Engineer: The target is translation initiation factor 1A: MSSKKELEKEEQKKQEEIRRAKLPRKENLELFGVVLQLFGGDQIKVSCEDGIERMCRIPGKIKKRVWIRERDIVIVRLWDFQPIKADIIWRYTGVQAEHLKKKGFLNKLPL

The starting nanobody, numbered sequentially, is: QVQLVQSGGGLVQAGGSLRLSCAASVRNYRKLGDGWYRQAPGKQRELVADINIRGATAYADSGKGRFTISRDNAKNTVYLQMNRLKPEDTAVYYCHALLIGNSAKLAWGQGTQVTVSS

Analyst: All structures and binding effects here come from computed models of the complex, not from measurements.

Engineer: True or false: I53->F, in the binder's CDR2, is predicted to cost some binding.

Analyst: True, and the predicted loss is large. I53 rests against target G51 and forms a backbone hydrogen bond with target D50. With phenylalanine, no reliable pose emerges. A rigid ring may be too bulky where the two backbones come so close.

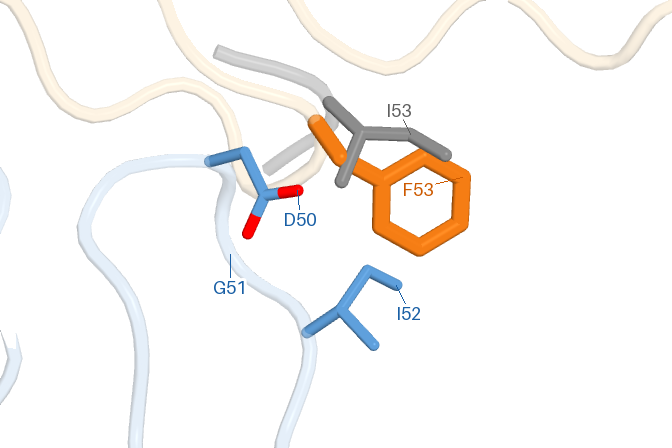
I53->F beside target D50, G51 and I52, with the old side chain gray, the new one orange and target residues blue. The close-ups each come from a single predicted structure, whose polar contacts are dashed; only those that persist from model to model count as bonds in the text.

Engineer: Is L106->S, in CDR3, tolerated without loss of predicted affinity?

Analyst: No, predicted affinity falls. L106 lies against target K26 and E27, and the serine design has no dependable pose. Even charged residues have hydrocarbon stems, which leucine can cover and a small, polar serine probably cannot.

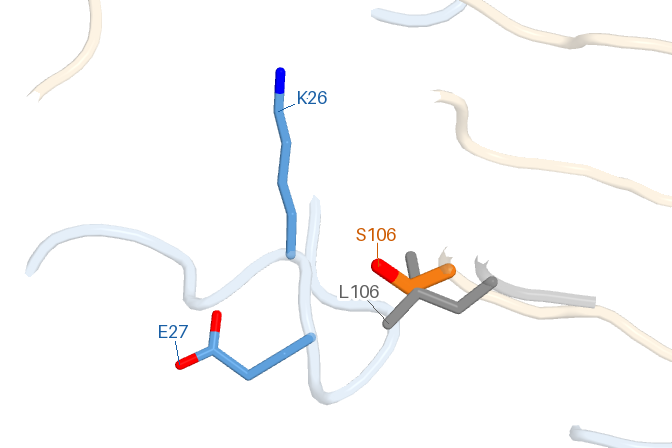
L106->S with target K26 and E27.

Engineer: True or false: relative to the template, still our starting sequence, I53->H would favor binding in the models.

Analyst: False; it is predicted to disfavor binding strongly. The placement that gave I53 its contacts with target D50 and G51 becomes uncertain. Histidine is more polar than phenylalanine, yet both fare badly, suggesting that ring shape is the difficulty.

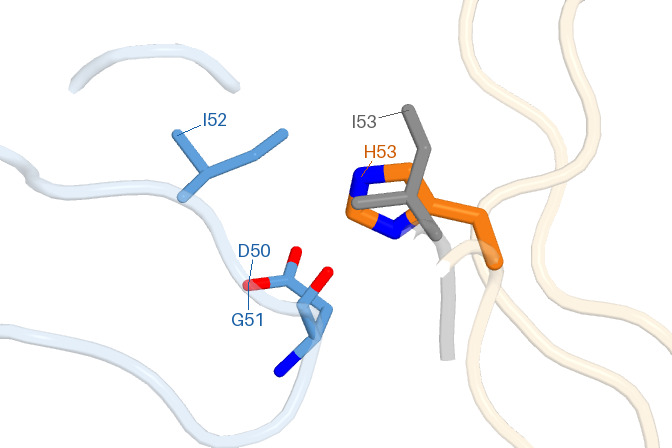
I53->H with target D50, G51 and I52.

Engineer: Would L98->R, in CDR3, cost the binder some predicted binding?

Analyst: Yes, predicted binding drops sharply. L98 only grazes target L29 and L78, but arginine leaves the complex without a convincing arrangement. A long, charged side chain probably suits those nonpolar neighbors poorly.

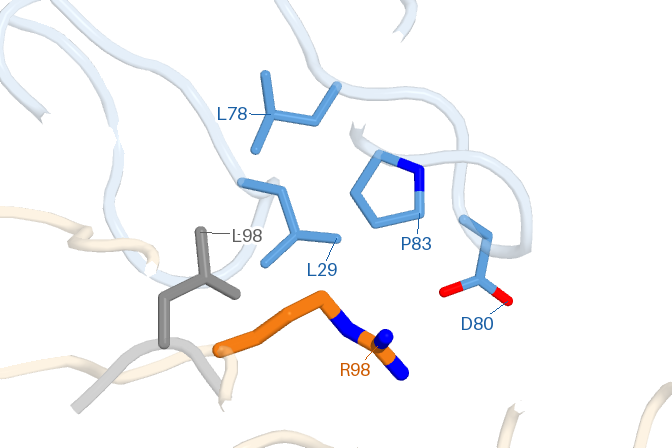
L98->R with target L29, L78, D80 and P83.

Engineer: Does the modelled affinity tolerate N52->D in CDR2?

Analyst: No, much of it is lost. N52 hydrogen-bonds to the backbone of target E49 and sits against target D50. The aspartate design cannot be placed reliably. It keeps the shape but gives up a hydrogen-bond donor, and would bring negative charge to an acidic loop.

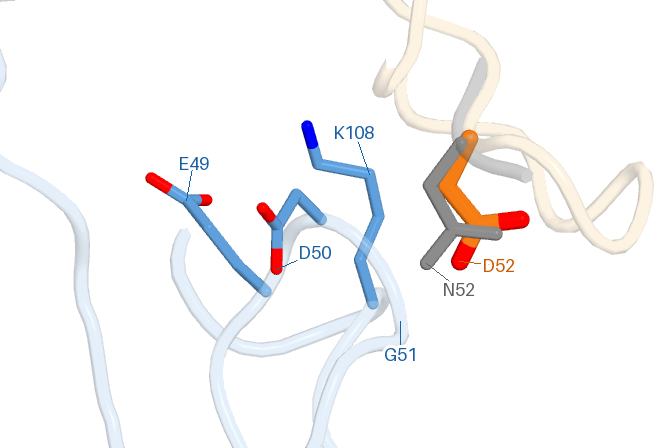
N52->D laid onto the earlier pose, with target E49, D50, G51 and K108.

Engineer: True or false: R54->T, also in CDR2, is expected to favor binding.

Analyst: False; predicted binding weakens. R54 lies against target G51 and hydrogen-bonds to its backbone. With threonine the binder shifts, and this residue instead bonds to the backbone of target G104 and touches N107 and K108. Binder A56 loses target K108, and binder S103 loses target F81. Arginine's reach may help hold the original placement.

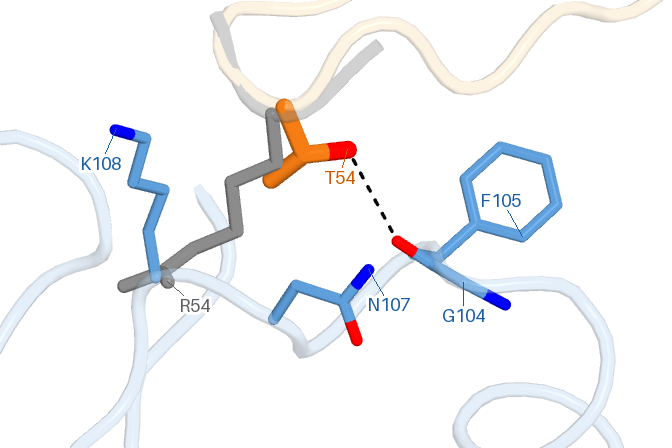
R54->T with target G104, F105, N107 and K108, the old binder laid onto the new pose.

Engineer: True or false: N52->T would reduce predicted binding.

Analyst: True, by a wide margin. No trustworthy pose remains to replace N52's contacts with target E49 and D50. Threonine is neutral, so charge alone cannot explain both substitutions here. The site seems to need the amide's particular reach and hydrogen bonding.

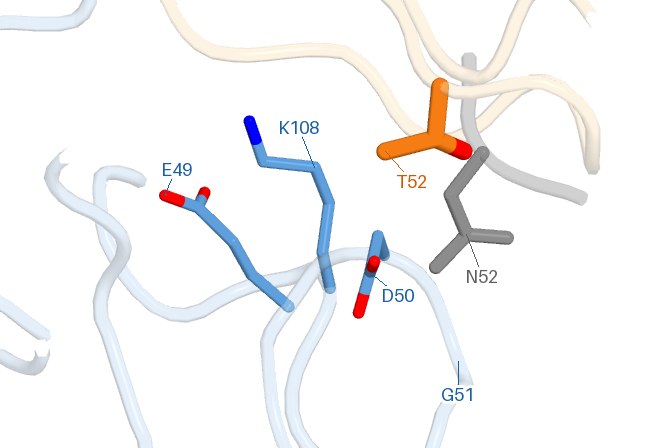
N52->T with target E49, D50, G51 and K108.

Engineer: Can CDR2 take A56->D without losing predicted affinity?

Analyst: No, the computed loss is large. A56 nestles against target K108, and with aspartate the binder finds no clear position. An acid beside a lysine sounds attractive, but this spot may only have room for something small and nonpolar.

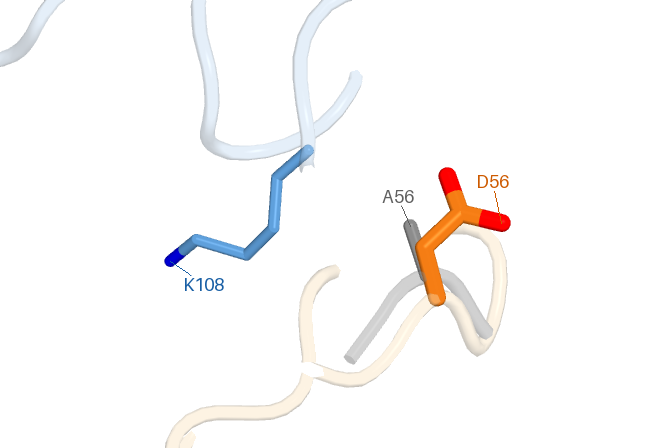
A56->D laid onto the earlier pose, with target K108.

Engineer: Would D50->E, in the binder's CDR2, favor binding in the predictions?

Analyst: No, it is strongly disfavored. Binder D50 forms salt bridges with target K26 and K108, and also lies against K108. Glutamate keeps the charge, yet yields no reliable complex. Its extra carbon may put the carboxylate out of register with the lysines.

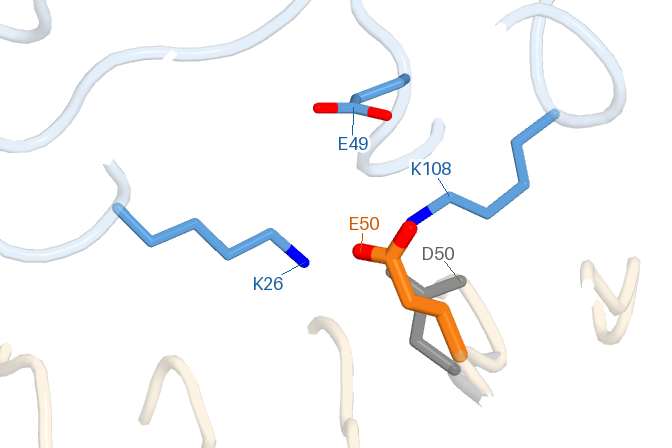
D50->E laid onto the earlier pose, with target K26, E49 and K108.

Engineer: True or false: D50->N would cost the binder some predicted binding.

Analyst: False; predicted binding is about the same, so the template stays. The pose changes, however. In place of the lysine salt bridges, N50 touches target F81 and hydrogen-bonds to its backbone. An alternative fit seems to compensate, so this does not show that the original pose can spare the charge.

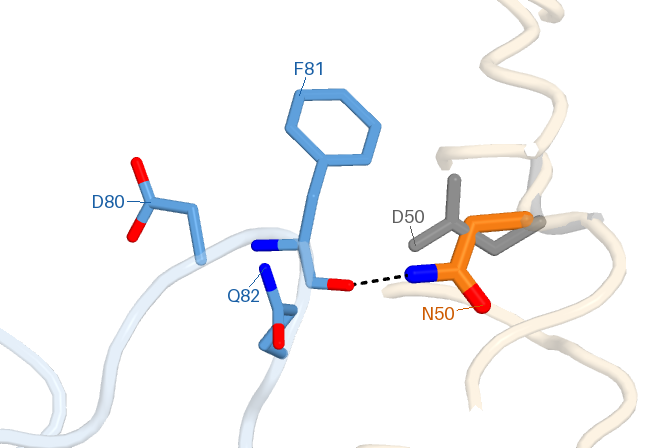
D50->N with target D80, F81 and Q82, the old binder laid onto the new pose.

Engineer: Is A104->D, in CDR3, predicted to be tolerated?

Analyst: No, predicted affinity falls steeply. A104 sits against target P83 and makes a backbone hydrogen bond with target D80. The mutant's placement is uncertain. Aspartate would plausibly crowd the proline and repel the neighboring acid.

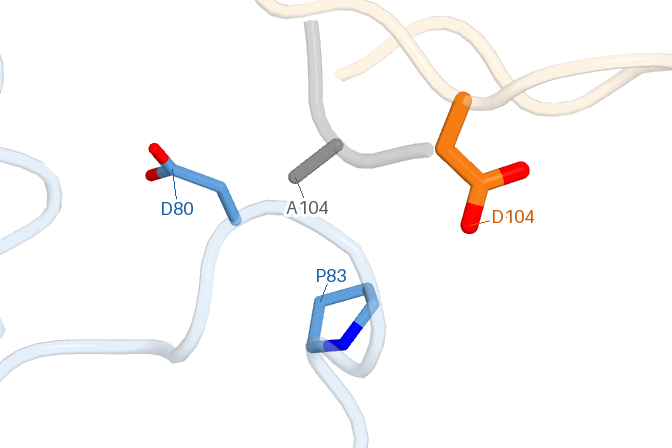
A104->D laid onto the earlier pose, with target D80 and P83.

Engineer: True or false: relative to the template, L32->V in CDR1 would favor predicted binding.

Analyst: True, by a large margin, and this design becomes the template. L32 touches target I52, whereas V32 touches both I52 and D50 of the target. Binder N52 gains a hydrogen bond to the backbone of target K108, and binder L98 settles onto target L31, though binder L106 loses target E27. The shorter side chain may let the surfaces seat more closely.

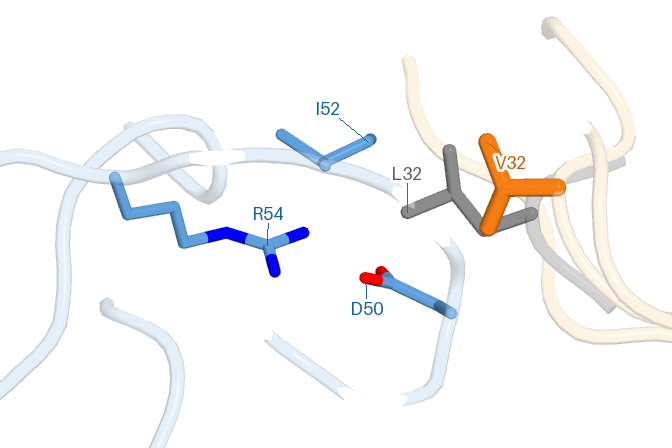
L32->V with target D50, I52 and R54.

Engineer: On that template, would S103->P in CDR3 cost any predicted binding?

Analyst: No, predicted binding is roughly unchanged. S103 now only brushes target D80 and P83. Proline lies against target F81, as does the neighboring binder N102. The loop apparently accepts the rigid ring, but the added contacts bring no clear benefit, and serine stays.

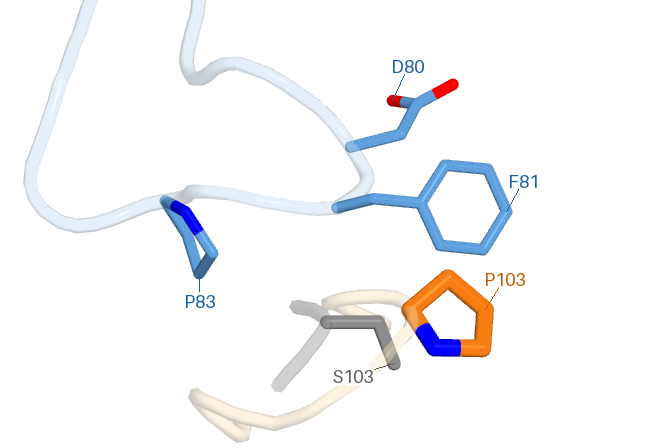
S103->P with target D80, F81 and P83.

Engineer: Is the binder's D50->Y tolerated without loss of modelled affinity?

Analyst: No, modelled affinity declines. The binder adopts a different pose, with Y50 against target F81 in place of the salt bridges to K26 and K108. Both neutral replacements thus end up at F81, and aromatic contact there seems not to repay what this template gives up.

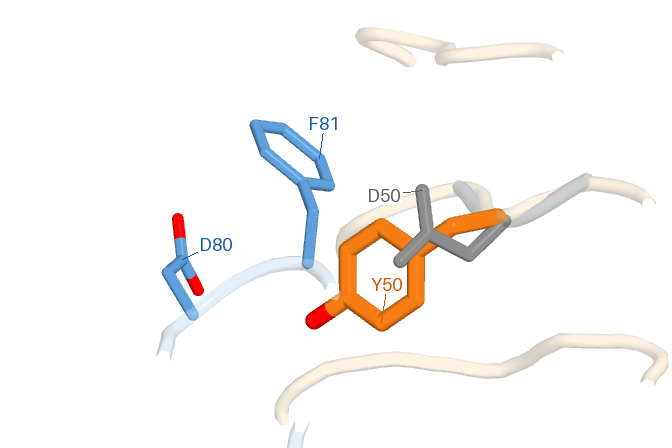
D50->Y with target D80 and F81, the old binder laid onto the new pose.

Engineer: True or false: L98->N is expected to favor binding.

Analyst: False; it is predicted to weaken binding. L98 rests on target L31, while asparagine keeps no consistent contact. Binder V32 also loses target D50, and binder D50 loses its salt bridge to target K26. The leucine pairing appears to steady other parts of the interface.

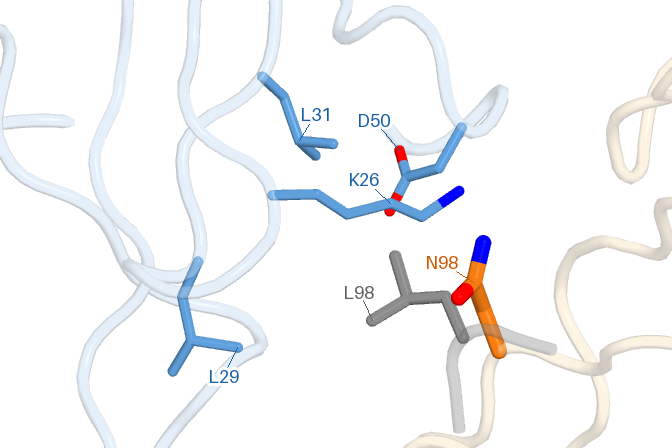
L98->N with target K26, L29, L31 and D50.

Engineer: True or false: I100->K, in CDR3, would cost some computed binding.

Analyst: True, a great deal. I100 lies against target P83, and the lysine design has no credible pose. It trades a compact nonpolar group for a flexible, positive one, probably a poor partner for the proline ring.

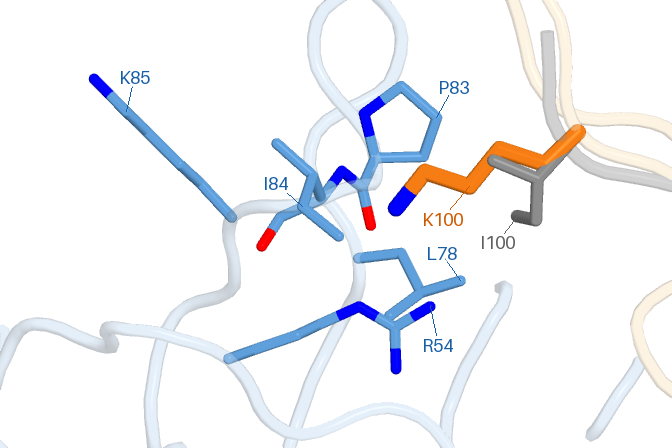
I100->K laid onto the earlier pose, with target R54, L78, P83, I84 and K85.

Engineer: Does L98->V leave predicted affinity intact?

Analyst: No, the predicted loss is large. Valine fails to keep leucine's contact with target L31, and binder V32 again loses target D50. Taken with arginine and asparagine, this suggests the position needs both leucine's length and its nonpolar character. The contacts don't explain why valine fares worse than asparagine.

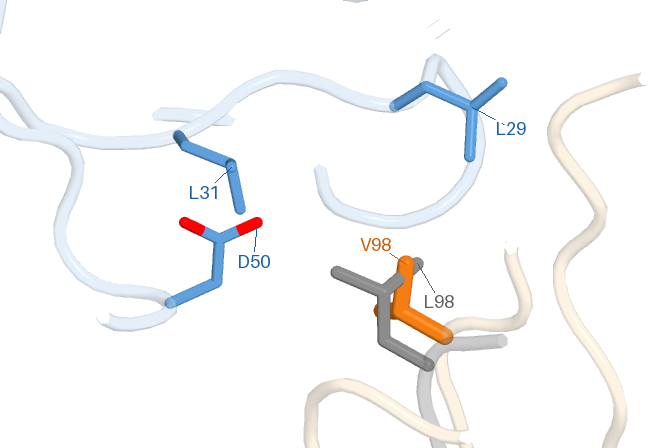
L98->V with target L29, L31 and D50.

Engineer: True or false: relative to the template, G33->E in CDR1 would favor predicted binding.

Analyst: True; predicted binding improves, and the mutation is kept. G33 has no consistent target contact, but E33 forms salt bridges with target K26 and K108, the lysines that binder D50 also engages. Binder N102 gains a backbone hydrogen bond with target Q82. The new acid sits near target E49, but attraction to the lysines seems to outweigh that repulsion.

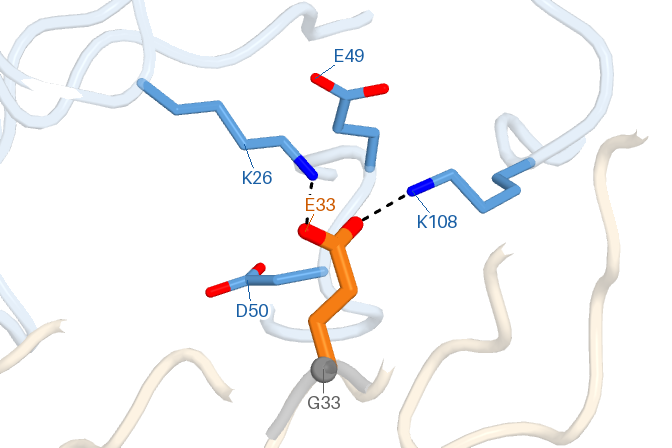
G33->E with target K26, E49, D50 and K108.

Engineer: Which design comes out best overall?

Analyst: The one carrying L32->V and G33->E. It has a confidently modelled interface and far better predicted binding than the start.

Its sequence is: QVQLVQSGGGLVQAGGSLRLSCAASVRNYRKVEDGWYRQAPGKQRELVADINIRGATAYADSGKGRFTISRDNAKNTVYLQMNRLKPEDTAVYYCHALLIGNSAKLAWGQGTQVTVSS

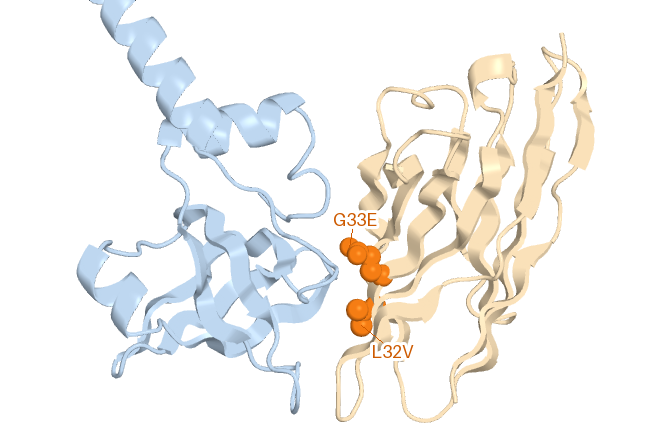
The whole final complex, with the target pale blue, the binder pale orange and side chains that differ from the start as orange spheres.

Engineer: So what does this target want from a binder?

Analyst: The predictions favor acids facing target K26 and K108, supplied by binder E33 and D50. At binder position 50, glutamate and tyrosine do worse, while asparagine breaks even in a different pose.

Along target E49 to I52, they favor close fit and backbone hydrogen bonds. On the binder that means valine at 32, asparagine at 52, isoleucine rather than a ring at 53, and arginine at 54, which in the final model also forms a salt bridge with target E53. The binder's small A56 and A58 lie against target K108.

In CDR3, they favor nonpolar side chains of the right size: L98 on target L31, I100 on P83, A104 on L29 and P83, and L106 on E27. Binder position 103 accepts serine or proline.

The models argue against shortening L98 or L106, and against charges at the binder's closely fitted positions 52, 56, 98, 100 and 104. Added charge is favored at position 33, where it reaches opposite charges without displacing a side chain already in contact.